The target is a barrier-to-autointegration factor-like protein from Eupercaria.

Target sequence: MWTMTKKHRDFVSEPMGHKSVRDLPGIGDVLGRKLGSQGFNKASDLLAKFLQLTQDHERFIEWLKVNVGANAHKAKLCTQCLQDWCDNNL

Starting nanobody, numbered sequentially along the chain: AVQLQASGGGFVQPGGSLRLSCAASGFPNELVIMGWFRQAPGKEREFVSYIEVEDGDTYYEDSVKGRFTISRDNSKNTVYLQMNSLRAEDTATYYCAAEDENTVTLDFYDYWGQGTQVTVSS

Predicted complex (target, then binder):
Amino acid sequence: MWTMTKKHRDFVSEPMGHKSVRDLPGIGDVLGRKLGSQGFNKASDLLAKFLQLTQDHERFIEWLKVNVGANAHKAKLCTQCLQDWCDNNL
Amino acid sequence: AVQLQASGGGFVQPGGSLRLSCAASGFPNELVIMGWFRQAPGKEREFVSYIEVEDGDTYYEDSVKGRFTISRDNSKNTVYLQMNSLRAEDTATYYCAAEDENTVTLDFYDYWGQGTQVTVSS
Repeated sequence: MWTMTKKHRDFVSEPMGHKSVRDLPGIGDVLGRKLGSQGFNKASDLLAKFLQLTQDHERFIEWLKVNVGANAHKAKLCTQCLQDWCDNNL
Repeated sequence: AVQLQASGGGFVQPGGSLRLSCAASGFPNELVIMGWFRQAPGKEREFVSYIEVEDGDTYYEDSVKGRFTISRDNSKNTVYLQMNSLRAEDTATYYCAAEDENTVTLDFYDYWGQGTQVTVSS
């Protein structure tokens, strides 16, 4: 992936454990606080949402954009990272 | 028509500096990302840097951190790559690329410019 960062590689290469939503690429302090206010504090909470939406990239990206306020790039980074984690671990 | 026009390449000695420009025009939606990639002869295209157009947040490939700076002008349709402390290994064709806000697919960098040559040589 042309835009893959160390943050992305670190996330997908490790067990999810107790990682914060802020450990996902695209999710910094602002988006992390917005997610936390909606009950999404751990990365596993976002994974659960992604799985609830049947790993449908368009639906999850749209949810992040509309309900969390992520821009398109940040939403795609987060979604790609969750998909890659799923591909490696599920 | 959608256009990304890269300019500012040239010849420079090691240790020198260049500033590349990329002007965007004709886009139907707001851009979220503008960035730079480079490709040296016989090598794969590699990421250099990008800027989030609205926020101004910047990201850099490790080998250029501290030497290259990406920025945008107040009009938001032009980005710059200031390249300092240039080395022979920075020789490449530099491509501007962009991503618009109105996508929900996992395709990154939907638009590409022609490219501008940077040659670092004694």

Every structure and effect described here comes from a computer model's assessment of the interface, not from measurement.

Round 1. Does the Y109R variant still hold onto the target as well as the starting design?

Prediction: No, it holds on far less well. Y109, in the binder's CDR3 loop, rests against target T3. With arginine there, the model finds no convincing way to dock the binder, which suggests that a flexible, charged chain cannot replace the aromatic ring. The starting design remains the current lead.

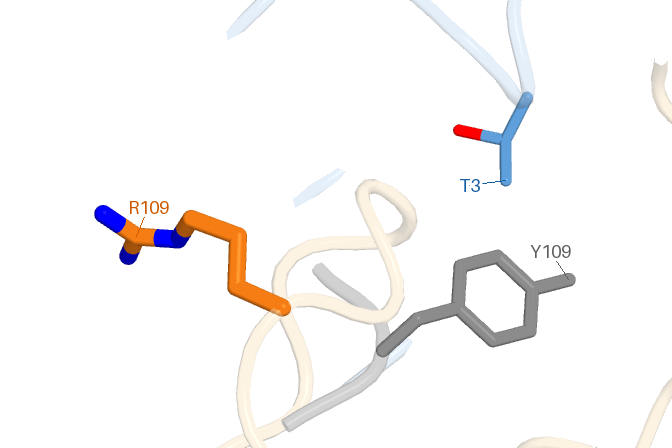
Y109R laid onto the earlier pose near target T3, with the old side chain gray, the new one orange and target residues blue. Throughout, dashed lines are the polar contacts of just the one model drawn; the text goes by what most predictions agree on, which may be fewer bonds.

Round 2. Is T103N an upgrade?

Prediction: No, a large downgrade, and it is dropped. T103 in CDR3 makes a backbone hydrogen bond to target K65, while the variant has no reliable placement. Asparagine has the same backbone atoms, so that bond alone does not explain the loss. Threonine's branched side chain may help shape the loop.

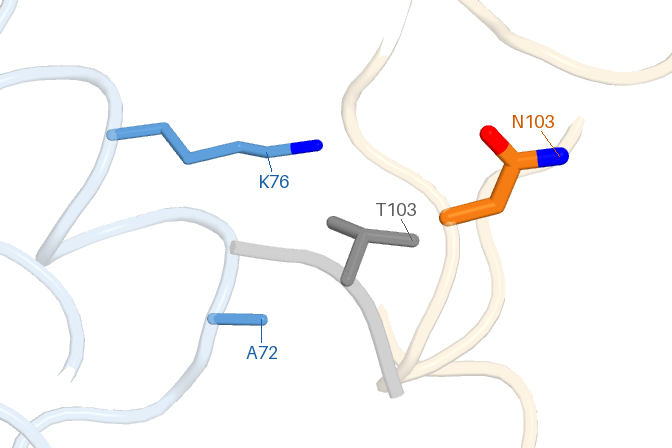
T103N laid onto the earlier pose, beside target A72 and K76.

Round 3. Which bin does E54D belong in: stronger binder, weaker binder, or no change?

Prediction: No change to speak of. Neither glutamate nor the shorter aspartate makes lasting contact with the target from this CDR2 position, and the charge is the same. The current lead keeps E54.

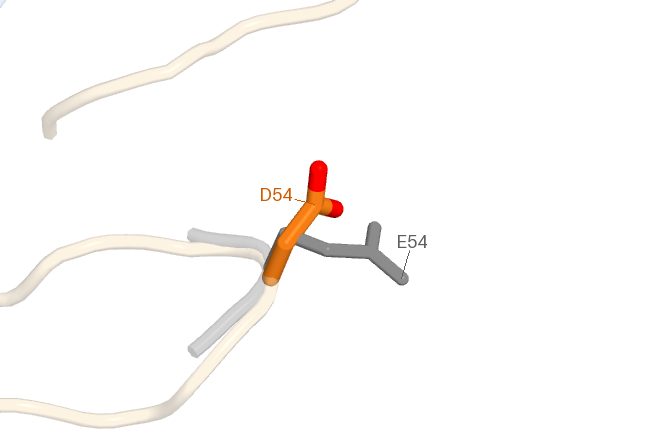
E54D, with no target residue close enough to draw.

Round 4. Is the E52D/V104L/D107N variant worse at binding than the current lead?

Prediction: No, it's better, and it becomes the current lead. In CDR2, D52 keeps the salt bridge to target K74 and adds a hydrogen bond to target N71. In CDR3, the longer L104 reaches E62 as well as E58 and I61 on a target helix, and N107 preserves the backbone hydrogen bond to target K76.

Elsewhere, binder E54 gains a hydrogen bond to target N71, and binder E101 a salt bridge to target K65. Binder T103 and Y109 lose their contacts with target K65 and T3, respectively. The changes arrive together, so none can take the credit alone.

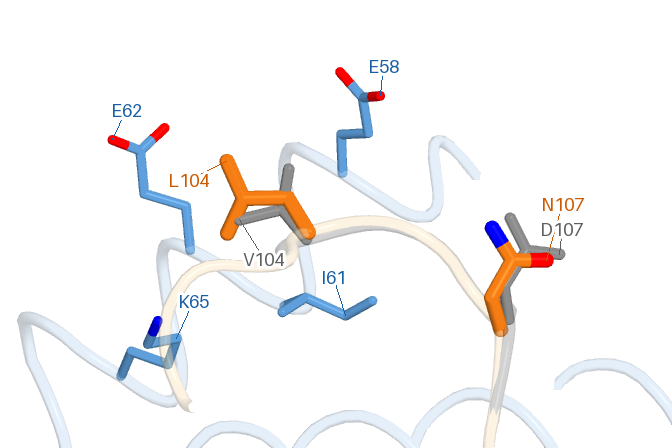
V104L and D107N, shown with target E58, I61, E62 and K65.

Round 5. Is binding to the target worse or better with E99R?

Prediction: Far worse, so E99 stays. This CDR3 glutamate lies against target H73, hydrogen bonds to it and forms a salt bridge with target K76. The arginine variant cannot be placed with confidence, probably because it sets a positive charge against that lysine.

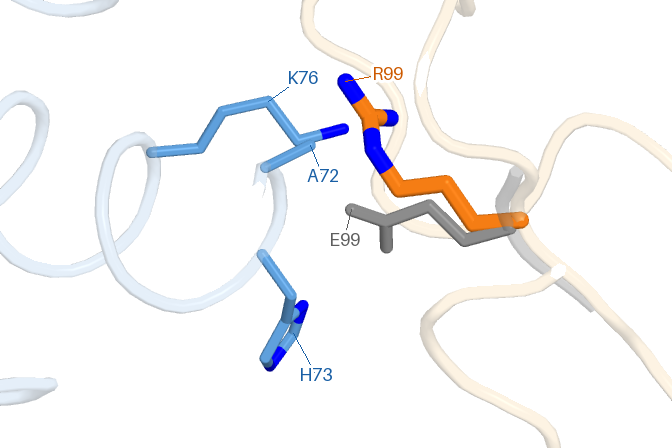
E99R laid onto the earlier pose, with target A72, H73 and K76.

Round 6. Does the T105M variant grip the target as well as the current lead?

Prediction: No, far less well, and it is discarded. T105 in CDR3 sits against target E58, but methionine leaves the complex without a dependable arrangement. A long, nonpolar chain may suit this acidic neighbor, or the loop's shape, less than a small polar one does.

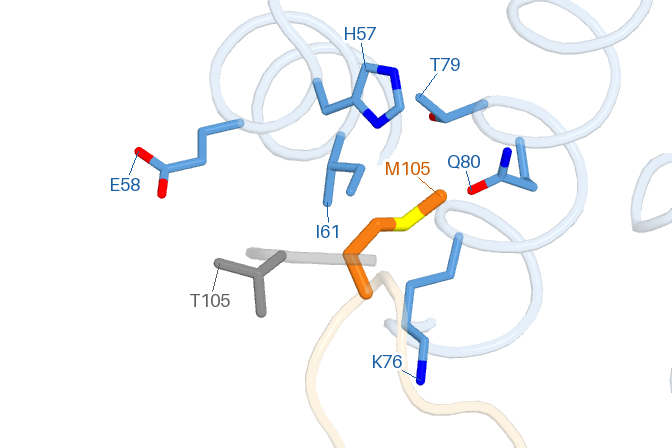
T105M, with target H57, E58, I61, K76, T79 and Q80.

Round 7. Is E99D an upgrade?

Prediction: No, more of a sidegrade, and E99 is retained. The shorter aspartate keeps the salt bridge to target K76 but no longer reaches target H73. Binder Y50 loses its hydrogen bond to that histidine, and binder E101 its packing against target A72, while binder Y59 picks up target T5 and the backbone of K6. Taken with E99R, this suggests that negative charge matters more here than length.

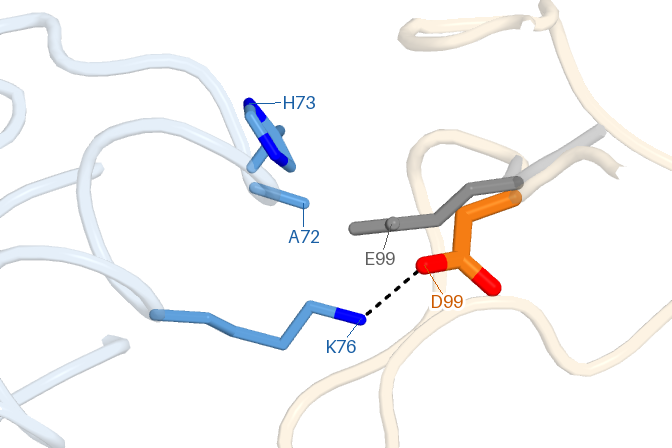
E99D beside target A72, H73 and K76.

Round 8. Where does N107H fall: stronger binder, weaker binder, or no change?

Prediction: Essentially no change, so N107 stays. Both residues make a backbone hydrogen bond from CDR3 to target K76. A contact through the main chain plausibly leaves some freedom in the choice of side chain.

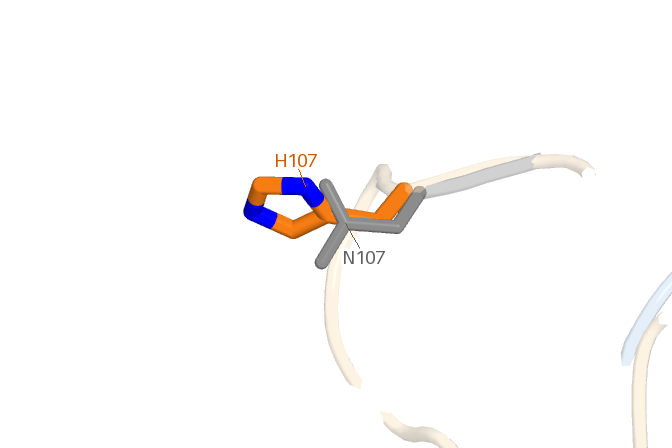
N107H, with no target residue near enough to draw.

Round 9. Is the L104F variant worse at binding than the current lead?

Prediction: No, they're comparable. Leucine lies across target E58, I61 and E62, whereas phenylalanine trades I61 for K65 on the same helix. Either nonpolar group seems able to rest on the carbon stems of these charged residues. The current lead keeps L104.

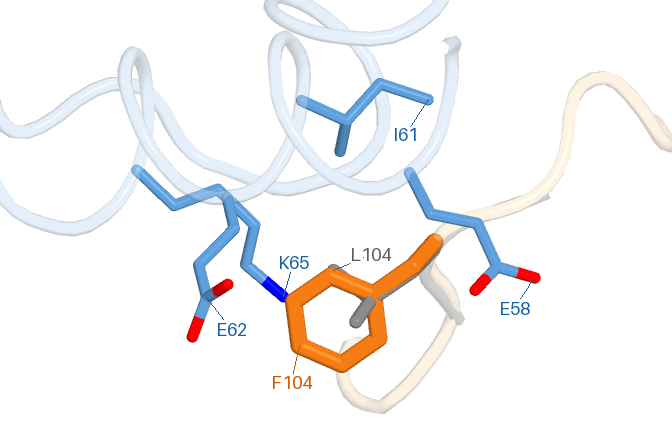
L104F against target E58, I61, E62 and K65.

Round 10. Is binding worse or better with I33A/Y50F/L106K?

Prediction: Worse, and none of the three is kept. In CDR1, A33 still touches target H73. In CDR2, F50 lacks the hydroxyl that bonded to that histidine and loses steady contact altogether. In CDR3, L106 nestles among target H57, I61, K76, T79 and Q80, of which lysine retains only H57. Binder E101 also loses packing against target N71 and A72, and binder L104 against target E58. Putting a charge in leucine's niche is a plausible cost, but the effects cannot be separated.

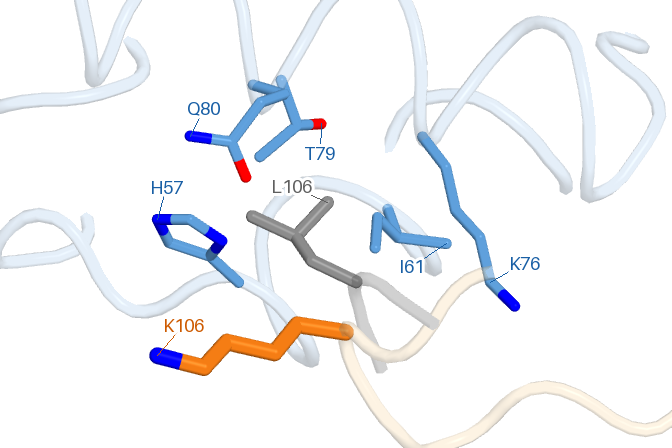
L106K, with target H57, I61, K76, T79 and Q80.

Round 11. Does the V53L variant still hold onto the target as well as before?

Prediction: Yes, and even better, making it the current lead. Neither valine nor leucine steadily touches the target, so contacts do not explain the gain. The larger side chain might help position CDR2, where it sits between binder D52 and E54.

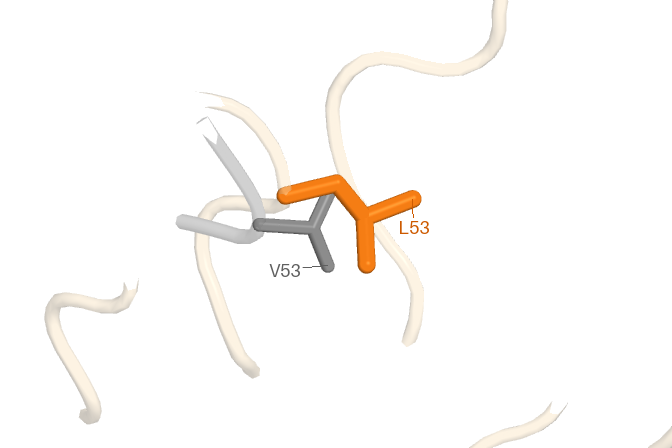
V53L, with no target residue within drawing range.

Round 12. Is Y109H an upgrade?

Prediction: No, a downgrade, so Y109 stays. In the current lead, this tyrosine leans on target W2. Histidine makes no lasting contact, and the binder shifts: its D52 and Y59 meet target H73, its E99 lets go of that residue, and its V32 leaves target N71. The smaller, more polar ring may be less able to steady this edge of the interface.

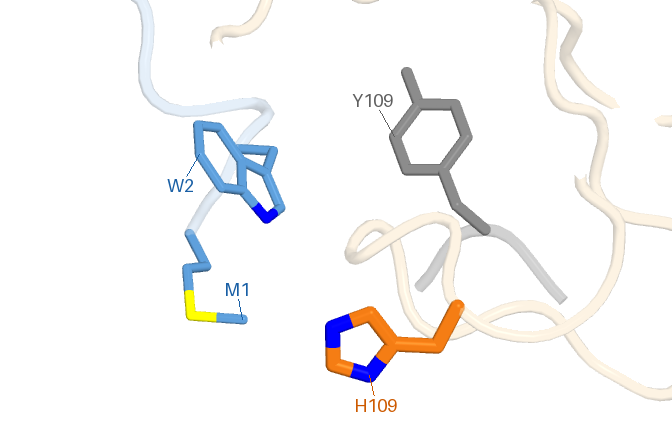
Y109H near target M1 and W2, with the old binder laid onto the new pose.

Round 13. Which bin fits Y50D/N102Q/N107Y: stronger binder, weaker binder, or no change?

Prediction: A much weaker binder, and it is set aside. In the current lead, Y50 touches and hydrogen bonds to target H73, N102 in CDR3 grazes target K65, and N107 makes its backbone bond to target K76. The variant yields no trustworthy complex. Losing the ring of binder Y50 may contribute, though no single change can be blamed.

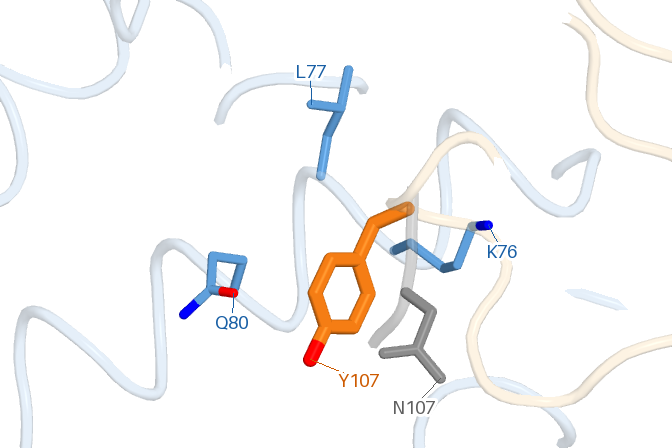
N107Y laid onto the earlier pose, near target K76, L77 and Q80.

Round 14. Is the T103Y variant worse at binding than the current lead?

Prediction: Yes, worse, and T103 is kept. Threonine rests against target K76. Tyrosine also reaches target I61, K65 and A72 and hydrogen bonds to E62. However, binder V32 loses target N71 and H73, and binder E101 loses its backbone bond to target K65. The new contacts seem to come at the expense of established ones. As with T103N, the loop may need threonine's shape.

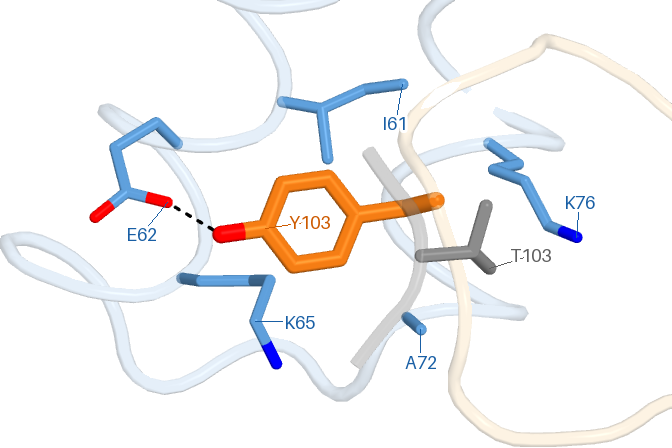
T103Y among target I61, E62, K65, A72 and K76.

Round 15. Is binding worse or better with N102F/T103D/L106D?

Prediction: Far worse, and the current lead stands. These CDR3 changes replace an asparagine that brushes target K65, a threonine against target K76 and the leucine lodged between the target's helices. No credible docking emerges. Burying aspartate in place of leucine is probably costly, but the other two changes may also hurt.

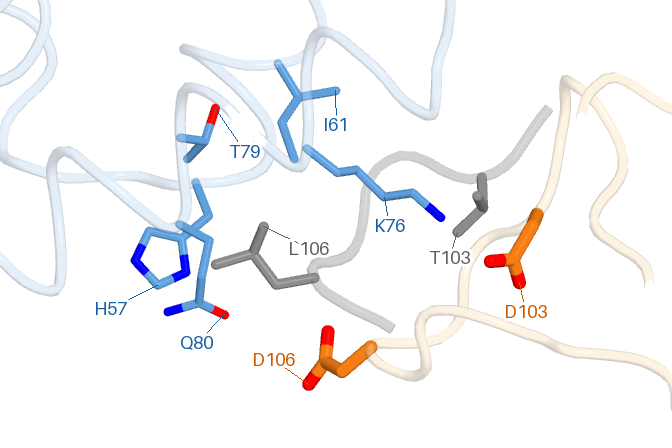
L106D and T103D laid onto the earlier pose, with target H57, I61, K76, T79 and Q80.

Round 16. Does the F108Y variant hold onto the target as well as the current lead?

Prediction: No, it holds on far less well, so F108 stays. This CDR3 ring fits among target W2, H73, K76 and L77. One added hydroxyl leaves the model unsure where the binder sits, suggesting a snug pocket with no room or bonding partner for a polar group.

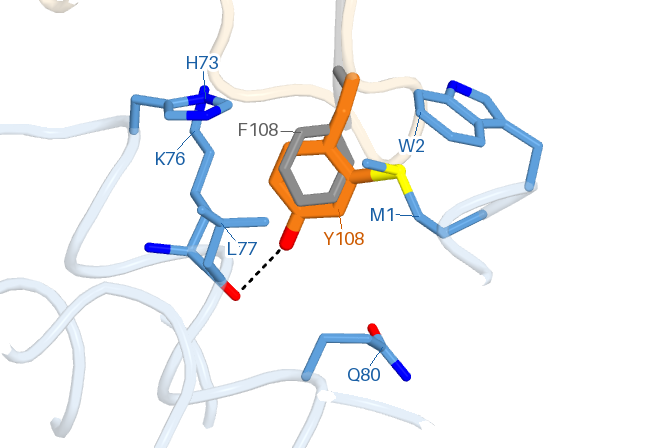
F108Y, with target M1, W2, H73, K76, L77 and Q80.

Round 17. Is I33V an upgrade?

Prediction: Yes, an upgrade, and it becomes the current lead. Valine keeps the CDR1 contact with target H73 using one carbon fewer. Binder framework residue R45 now meets target M1, while binder F37 and Y109 leave target W2 and binder L104 leaves target I61. The smaller residue may let the surfaces settle differently, but these contacts do not clearly account for the gain.

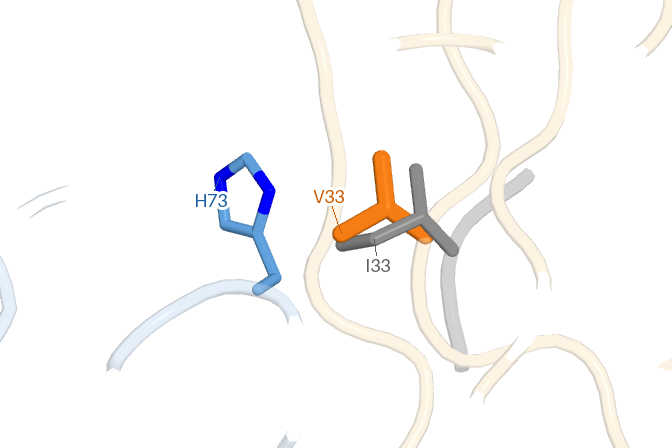
I33V beside target H73.

Round 18. Where does Y109F belong: stronger binder, weaker binder, or no change?

Prediction: No real change, so Y109 stays. Tyrosine now only skims target M1, whereas phenylalanine lies against target W2, joined by binder F37, F47 and Y50. In exchange, binder F37 and R45 lose target M1, and binder F47 loses target T3. Since arginine and histidine fare worse, a six-membered aromatic ring appears to matter more than the hydroxyl.

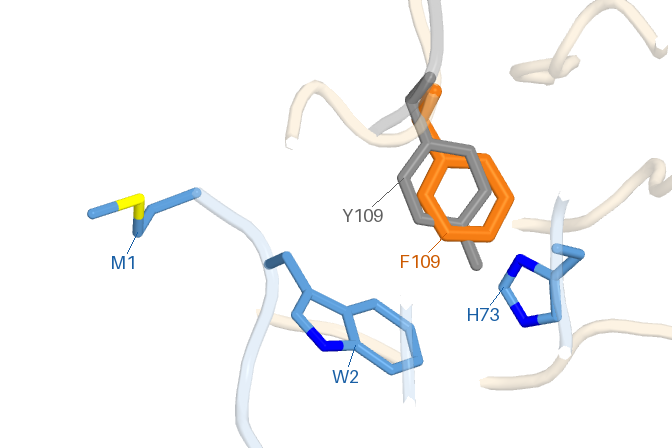
Y109F, with target M1, W2 and H73.

Which design comes out best overall?

The nanobody carrying I33V/E52D/V53L/V104L/D107N is predicted to bind far better than the starting design, and its interface is modelled with confidence.

Final sequence: AVQLQASGGGFVQPGGSLRLSCAASGFPNELVVMGWFRQAPGKEREFVSYIDLEDGDTYYEDSVKGRFTISRDNSKNTVYLQMNSLRAEDTATYYCAAEDENTLTLNFYDYWGQGTQVTVSS

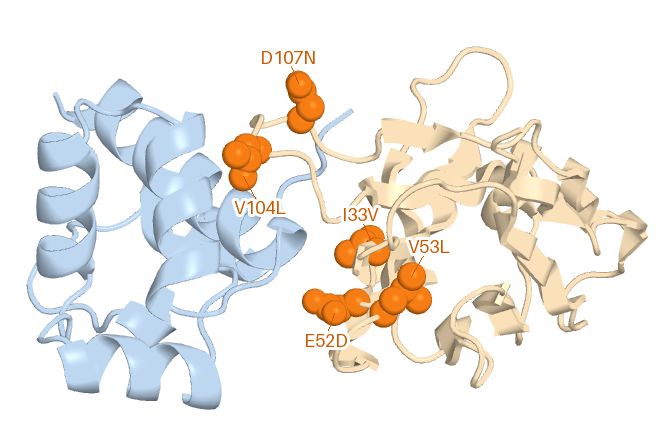
The whole final complex, with the target pale blue, the binder pale orange and side chains that differ from the start as orange spheres.

What does this target want from a binder?

The predictions favor acidic side chains facing the target's lysines: binder D52, D55 and D57 at K74, binder E101 at K65, and glutamate or aspartate at binder position 99 for K76. Around target H73, they favor a compact valine at binder position 33 and retain Y50, with leucine preferred at nearby position 53.

In CDR3, the modelled interface rests on nonpolar L106 and F108, with leucine or phenylalanine at 104, threonines at 103 and 105, and tyrosine or phenylalanine at 109. The predictions argue against arginine at binder position 99, asparagine or tyrosine at 103, methionine at 105, a hydroxyl on the ring at 108, and arginine or histidine at 109. Charge at 106 and replacement of Y50 also look best avoided, though both appear only alongside other changes.